# Shaping a minibinder against an HNH motif protein from Atopobiaceae

An arginine, with its long hydrocarbon stem and positively charged tip, is the most distinctive residue of the site considered here. It lies on a helix of the target, an HNH endonuclease signature motif containing protein from Atopobiaceae, of which the sequence shown may be one domain. The binder is a helical minibinder of 79 residues. Every structure and effect described is a computed prediction, and none has been confirmed by experiment.

Target sequence: MATDPRRKNGARRNAIRKRIASLGLPCALCGAPIDYTLGAGEPLSFEVDEIVPVSLGGNPLDISNCQPAHRHCNLKRSNMTMQQWRSREAATKARQAPNKTTTQW

Starting design: SEARQRFVRLVLLLLQRIDEEGNEEFYKKVVKVFRETVAKNPNITAREFAEYLVKHPAFKGYRDWLRRTLKELLAEVYQ

The predicted pose of the binder on its target:
């Protein structure tokens, strides 16, 4: 509990989660809408994603280091930097049919 | 995009400051204006949104606070 910064300050983490959810933003990783009513654990449920991953020194209690994501997208990103993630996504979109373009968030 | 992340970061920091003031009405108005603004102008920048908030009629009673606070937050997100 006390060894993971996210668990050490659960009230602060929950406040960050609530504040991000109130904005109704789409997933920062895939750009698609988030249904904020989905239960935790659902693949498309809302999770707070760190812009700089905790494993790379990012602070999960700094709201400016937080963004909304689908649980599935968050797991797929893993500990990639946002630059690595964007490069991977750009390569994926380049292989898709042109009429299936996702609007950039 | 970096511009979009900067804009969202500005808004989240602003909401955190308002929440620390305990002003739920102000908080809700900012969230409402944010959602309306993004729907109309999805490419709005952090600077443009800050200027819009300061001028917005709904925030007339908060104008001085907004100017001071947004000046600080803009400096932070553009570093």
């Amino acid at each position: 509990m006390a060894t993971d910064p996210r668990r050490k300050n659960g009230a602060r983490r929950n406040a960050i989660r609530k504040r991000i959810a109130s904005l109704g933003l789409p997933c920062a990783l895939c750009g698609a809408p988030i249904d904020y009513t989905l239960g935790a654990g659902e693949p498309l449920s809302f999770e707070v994603d760190e812009i700089v991953p905790v494993s790379l020194g990012g602070n999960p209690l700094d709201i400016s280091n937080c963004q909304p994501a689908h649980r599935h997208c968050n797991l797929k990103r893993s500990n990639m930097t946002m630059q690595q993630w964007r490069s991977r996504e750009a390569a994926t979109k380049a292989r898709q049919a042109p009429n299936k373009t996702t609007t950039q968030w | 995009s970096e511009a979009r992340q900067r804009f969202v970061r500005l808004v989240l920091l602003l909401l955190q400051r308002i929440d620390e003031e305990g002003n739920e009405e102000f908080y809700k108005k900012v969230v409402k204006v944010f959602r309306e603004t993004v729907a109309k102008n999805p490419n709005i920048t952090a600077r443009e949104f800050a200027e819009y908030l300061v001028k917005h009629p709904a925030f007339k009673g908060y104008r001085d606070w907004l100017r001071r606070t947004l000046k600080e937050l803009l400096a932070e997100v553009y570093q």

The arginine is the target's Arg19, which shares its helix with Ile20, Ser22 and Leu23. Target loops contribute Leu25, Ile51, Asp62, Ile63 and Ser64. The starting design meets this surface mainly through its first two helices. Each mutant is built on, and compared with, the best design so far, called the working design.

## 1. Mutant R9Q

R9Q is, by prediction, a gain for binding. In the binder's first helix, Arg9 only rests against the target's Ser64. Gln9 keeps that contact, adds a hydrogen bond to the Ser64 backbone and touches the target's Ile51, as does the binder's Gln5, although the binder's Tyr27 loses touch with Arg19. A shorter, neutral amide plausibly fits this loop better than a long cation. The mutation is carried forward.

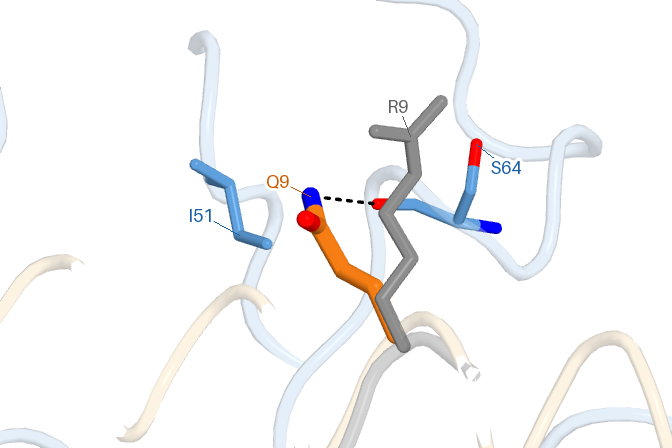
R9Q beside target Ile51 and Ser64, with the old side chain in gray, the new one in orange and target residues in blue. Here and below, any dashes link polar atoms that lie close in one sampled model; only those that persist from model to model count as bonds in the text.

## 2. Mutant Q16E/E76K

Consider Q16E together with E76K: relative to the working design, predicted affinity is raised. Glu16, in the first helix, lies against the target's Arg19 and Ile63 just as Gln16 does, but brings a negative charge near the arginine. In the fourth helix, Glu76 sits close to the like-charged Asp62 of the target, whereas Lys76 forms a salt bridge with it. Both changes make electrostatic sense, but neither can be credited alone. Both enter the working design.

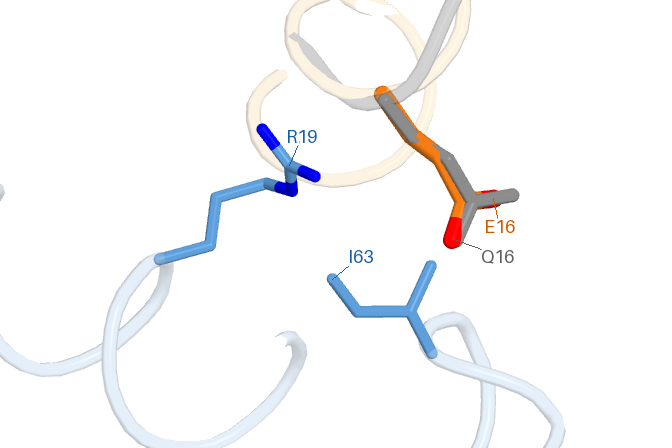
Q16E with target Arg19 and Ile63.

## 3. Mutant D19E

The D19E mutant's predicted engagement with the target fades. The binder's Asp19, in the first helix, both leans on the target's Arg19 and pairs with its charge. Glu19 retains only the salt bridge. Elsewhere, the binder's Glu16 gains a bridge to Arg19, while Lys76 loses its bridge to Asp62. The extra methylene seems to spoil a close fit despite preserving the charge, and Asp19 stays.

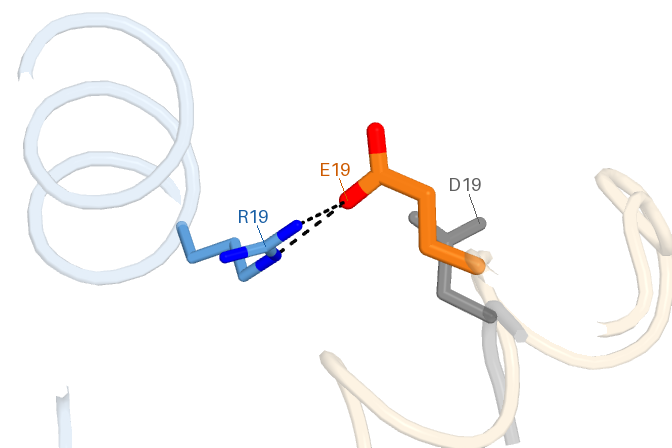
D19E with target Arg19.

## 4. Mutant L13I

The calculations indicate that L13I is neutral toward complex formation. Leu13, in the binder's first helix, covers the target's Ile63 and Ser64, while Ile13 reaches only Ser64. The binder's Gln9 also stops packing against Ser64, and its Leu12 against Arg19. An aliphatic side chain of the same size appears adequate despite these losses, but with no advantage to adopt, leucine is retained.

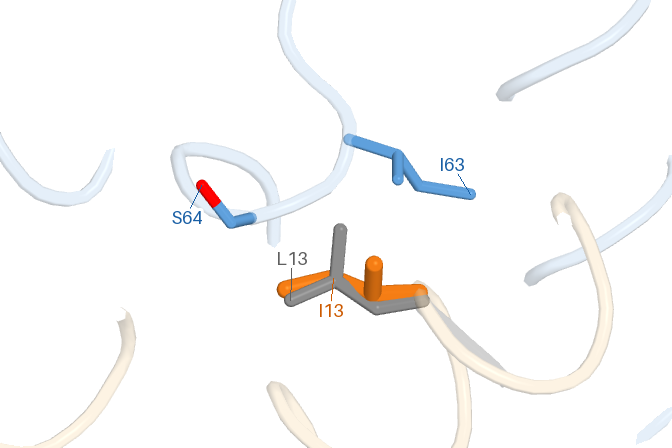
L13I with target Ile63 and Ser64.

## 5. Mutant L13N/F34P

If L13N and F34P are introduced, the predicted verdict is severe impairment. No reliable bound arrangement emerges, so new contacts cannot be described. Asparagine puts a polar group where Leu13 meets the target's Ile63 and Ser64. Proline removes the ring that covers the target's Leu23 and Leu25, and may also kink the binder's second helix. Either could be responsible, and the pair is discarded.

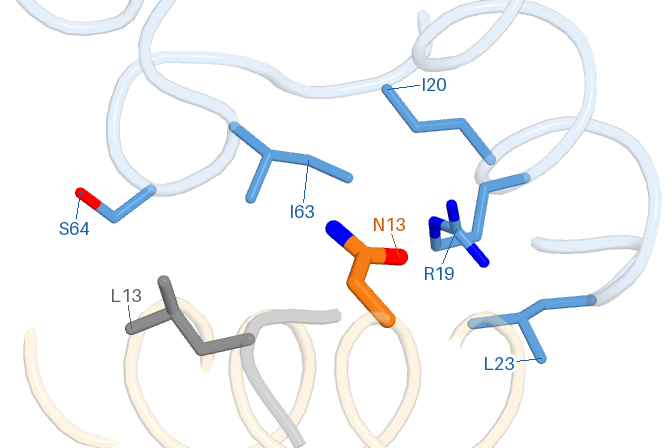
L13N, laid onto the earlier design's pose, with target Arg19, Ile20, Leu23, Ile63 and Ser64.

## 6. Mutant Q5M

With Q5M, the binder likely ranks alongside the working design. Gln5, early in the first helix, touches the target's Ile51 and hydrogen-bonds to its Arg86. Methionine keeps the nonpolar contact but gives up the bond. The binder's Gln9 leaves Ile51, while Glu16 gains a salt bridge to Arg19 and Tyr27 settles against that arginine. These changes may offset one another, and the Arg86 bond seems dispensable. Gln5 remains.

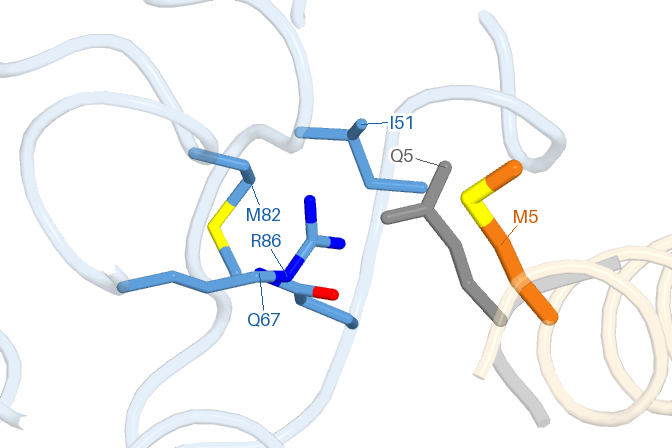
Q5M with target Ile51, Gln67, Met82 and Arg86.

## 7. Mutant L15I

As modelled, L15I is a gain for binding. Leu15, in the binder's first helix, contacts only the target's Leu23, whereas Ile15 spans both Leu23 and Arg19. Around it, the binder's Glu16 forms a salt bridge with Arg19, and Tyr27 packs against Arg19 and hydrogen-bonds to the target's Ser22, although Leu12 slips off the arginine. Branching nearer the backbone may let isoleucine sit more snugly against the target helix. It joins the working design.

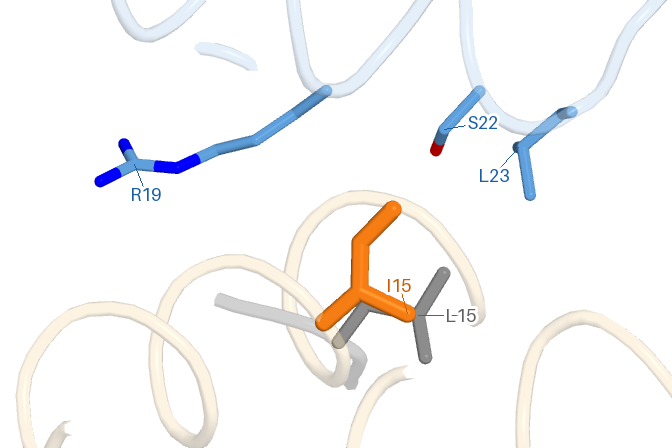
L15I with target Arg19, Ser22 and Leu23.

## 8. Mutant F34Y

Consider F34Y: the computed affinity is neither raised nor lowered. Phe34, in the binder's second helix, lies across the target's Leu23 and Leu25, while Tyr34 holds only Leu23. The added hydroxyl finds no partner on the target, and the shared aromatic ring probably does the useful work. Phenylalanine is kept.

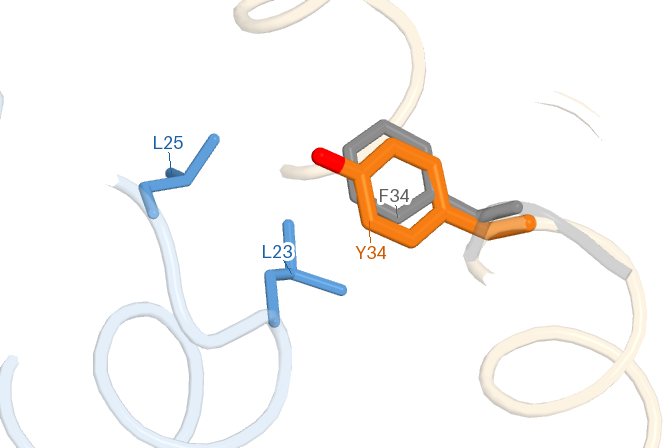
F34Y with target Leu23 and Leu25.

## 9. Mutant R35E

The R35E mutant's predicted engagement with the target fades sharply. Arg35, in the binder's second helix, hydrogen-bonds to the backbone of the target's Ser22, and with glutamate the complex cannot be modelled with confidence. Carbonyl oxygens exposed at the end of a helix welcome a positive hydrogen-bond donor. A carboxylate cannot donate that bond and may be repelled, so this is a reasonable explanation for the loss. Arg35 stays.

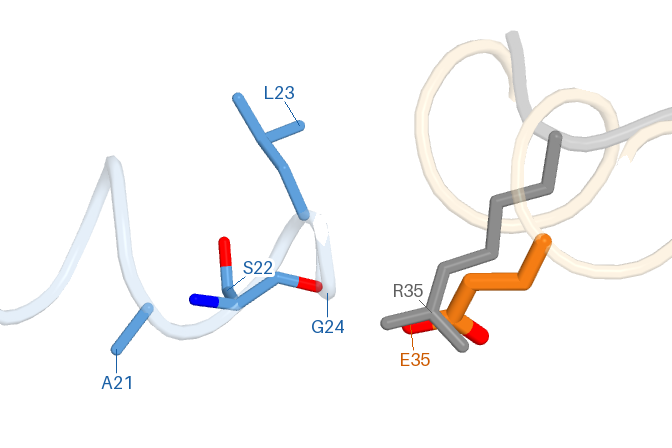
R35E with target Ala21, Ser22, Leu23 and Gly24.

## 10. Mutant L13P/Y27L

The calculations indicate that L13P with Y27L strongly disfavors complex formation. Pro13 keeps contact with the target's Ser64 but loses Ile63. Leu27, in the second helix, only grazes Arg19, giving up the tyrosine's packing and its hydrogen bond to the target's Ser22. The binder's Gln9 also lets go of Ser64, and Val11 of Leu23, while new contacts form with the target's Gln67 and Arg12. Proline may distort the first helix, but its effect cannot be separated from the loss of tyrosine. Neither is kept.

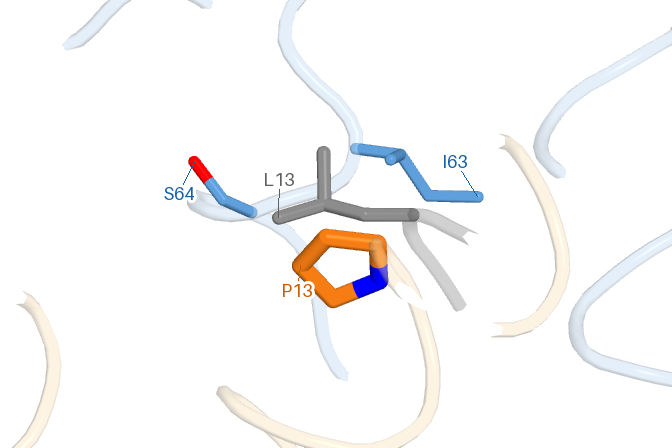
L13P with target Ile63 and Ser64.

## 11. Mutant L13Y

If L13Y is introduced, the computed verdict is a large impairment, and no dependable pose is found. This single mutation isolates binder position 13, where leucine rests on the target's Ile63 and Ser64. Since isoleucine is tolerated, the likely difficulty is that a bulky ring with a polar tip does not fit against this loop. Leu13 is retained.

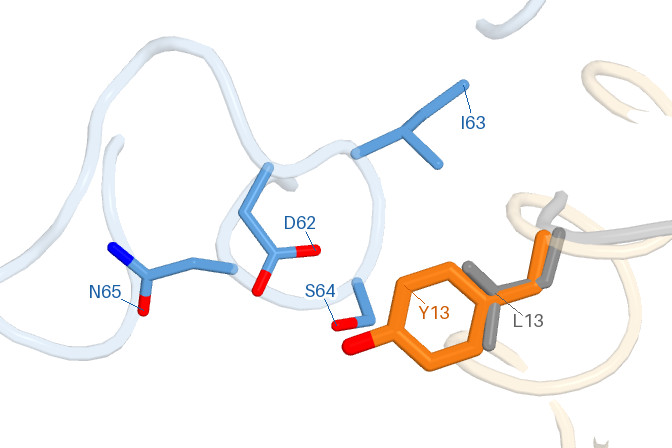
L13Y, laid onto the earlier design's pose, with target Asp62, Ile63, Ser64 and Asn65.

## 12. Mutant V11W/F34L

With V11W and F34L, the binder likely ranks far below the working design. The binder's Val11, in the first helix, and Phe34, in the second, both press on the target's Leu23, and the mutant yields no trustworthy complex. Tryptophan may crowd that leucine, while the smaller Leu34 may leave it and Leu25 poorly covered. Enlarging one side chain evidently does not compensate for shrinking the other, and both mutations are dropped.

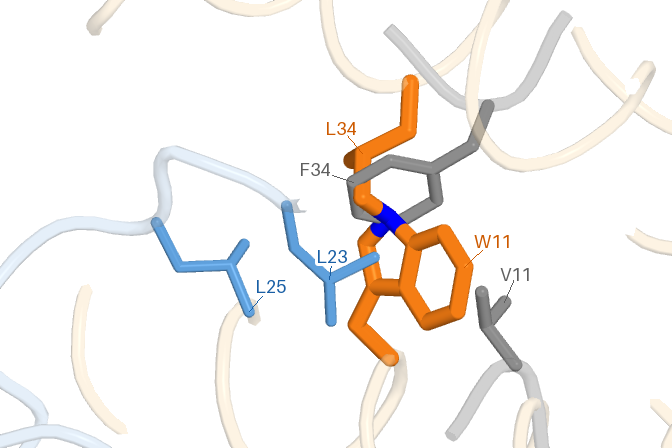
F34L and V11W with target Leu23 and Leu25.

## 13. Mutant K76L

K76L is, by prediction, a heavy loss for binding. Lys76 pairs with the target's Asp62, whereas leucine makes no lasting contact. The binder shifts: its Gln5 leaves Ile51, its Gln9 leaves Ser64, and the start of its first helix meets the target's Pro26, Leu29 and Gly31. The salt bridge from the fourth helix thus appears to help fix the binder's orientation. Lysine stays.

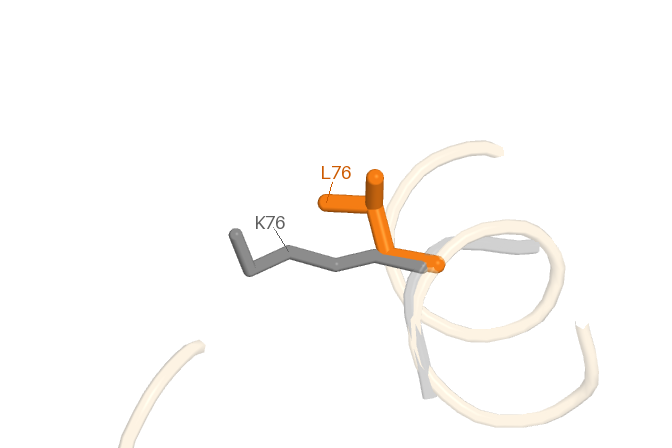
K76L, with the old binder laid onto the new pose and no target residue close enough to be drawn.

## 14. Mutant V11Y/L13N

Consider V11Y combined with L13N: predicted affinity is greatly lowered, and the binder cannot be placed reliably. The mutations remove two aliphatic contacts of the first helix, Val11 with the target's Leu23 and Leu13 with its Ile63 and Ser64. Excess bulk at 11 or polarity at 13 would each be consistent with earlier mutants, but neither is tested alone. The working design is unchanged.

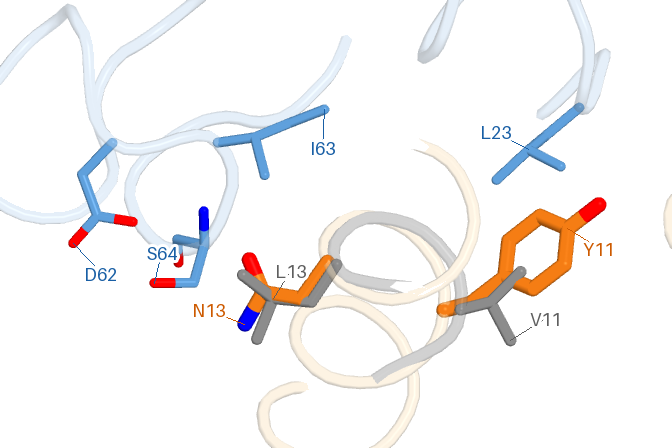
V11Y and L13N, laid onto the earlier design's pose, with target Leu23, Asp62, Ile63 and Ser64.

## 15. Mutant R4S

The R4S mutant's modelled engagement with the target weakens greatly. Arg4, near the start of the first helix, touches the target's Gln104 and Trp105 in the starting design but has no persistent partner in the working design. Ser4 merely brushes the target's Gly31. The pose nevertheless moves, and the binder's Gln9 and Tyr27 lose their packing on Ser64 and Ser22, respectively. The contacts at position 4 do not explain this result. Arg4 is kept.

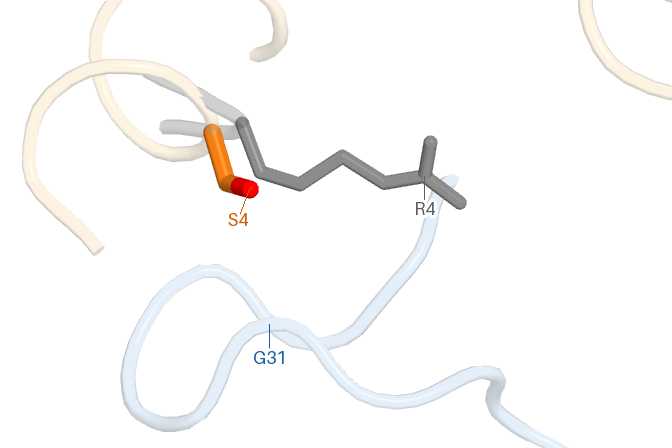
R4S with target Gly31, the old binder laid onto the new pose.

## 16. Mutant L13M/E16Y

The calculations indicate that L13M with E16Y strongly disfavors complex formation. Met13 holds neither of the leucine's target partners, Ile63 and Ser64. Tyr16 gives up the salt bridge to Arg19, instead lying against Ile63 and Ser64 and hydrogen-bonding to the backbones of the target's Ile63 and Cys66. The binder moves toward target residues 29 to 31, losing its Gln9 bond to Ser64 and its contacts with Ile51 and Leu25. The new bonds apparently cannot repay this displacement, whichever mutation causes it. Both are set aside.

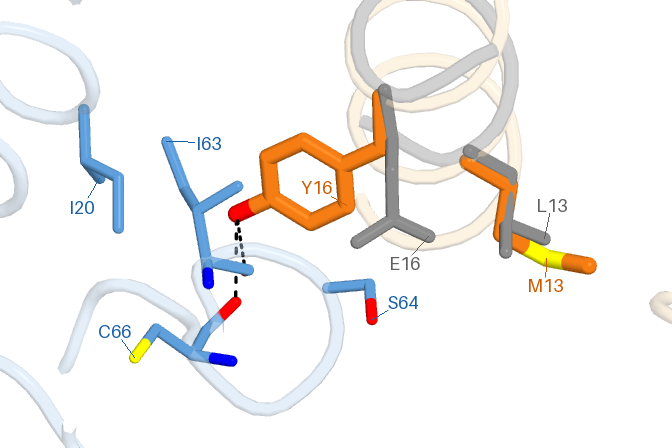
E16Y and L13M with target Ile20, Ile63, Ser64 and Cys66, the old binder laid onto the new pose.

## 17. Mutant I15K

If I15K is introduced, the predicted verdict is severe impairment, with no credible docked structure. The binder's Ile15 bridges the target's Arg19 and Leu23. Lysine would bring a positive charge beside the arginine and onto a nonpolar patch where both leucine and isoleucine are accepted, which probably accounts for the loss. Isoleucine remains.

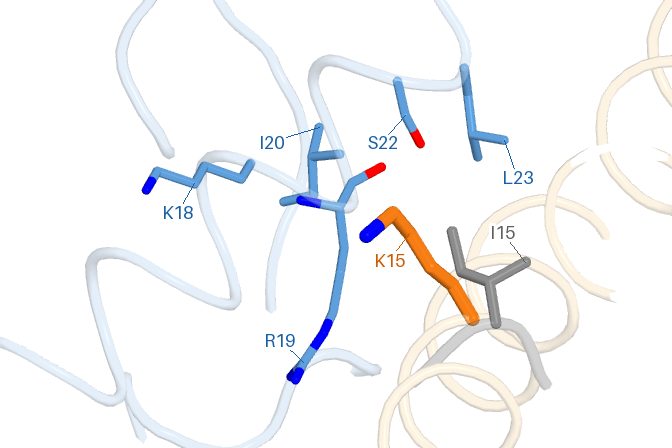
I15K, laid onto the earlier design's pose, with target Lys18, Arg19, Ile20, Ser22 and Leu23.

## What this target asks of a binder

The best design overall is the working design reached with mutant 7, which carries R9Q, L15I, Q16E and E76K. Its interface is modelled with confidence, and it is predicted to bind far better than the starting design.

Final design: SEARQRFVQLVLLLIERIDEEGNEEFYKKVVKVFRETVAKNPNITAREFAEYLVKHPAFKGYRDWLRRTLKELLAKVYQ

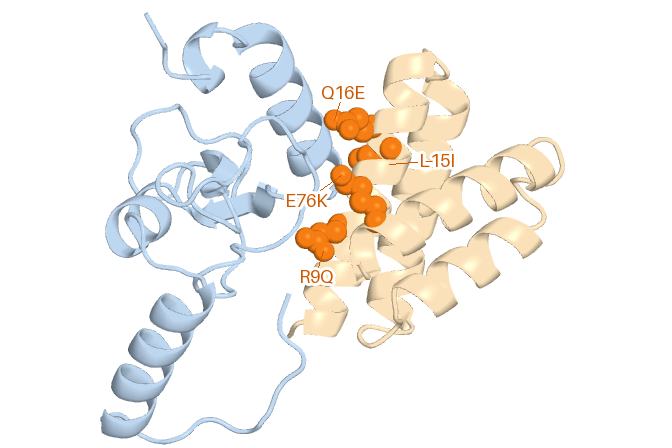
The whole final complex, with the target in pale blue, the binder in pale orange and the side chains that differ from the start as orange spheres.

The predictions favor a closely fitted nonpolar centre. The binder's Val11, Leu12, Ile15, Val31 and Phe34 surround the target's Leu23, while Val8 and Phe34 cover Leu25 and Leu12 also reaches Ile20 and Ile63. Position 15 prefers isoleucine to leucine, position 13 accepts either, and position 34 accepts phenylalanine or tyrosine.

Around this centre, the predictions favor complementary polar groups. The binder's Glu16 and the short Asp19 pair with the target's Arg19, and Lys76 pairs with Asp62. The binder's Gln9 and Arg35 hydrogen-bond to the backbones of the target's Ser64 and Ser22, respectively, and Tyr27 also bonds to Ser22. Position 5, against Ile51, takes glutamine or methionine.

The single mutations to avoid are tyrosine at 13, lysine at 15, glutamate at 19 or 35, leucine at 76 and, for unclear reasons, serine at 4. Large aromatics at 11, prolines within the helices, asparagine or methionine at 13, tyrosine at 16 and leucine at 27 or 34 also warrant caution, although their poor predictions come only from double mutants.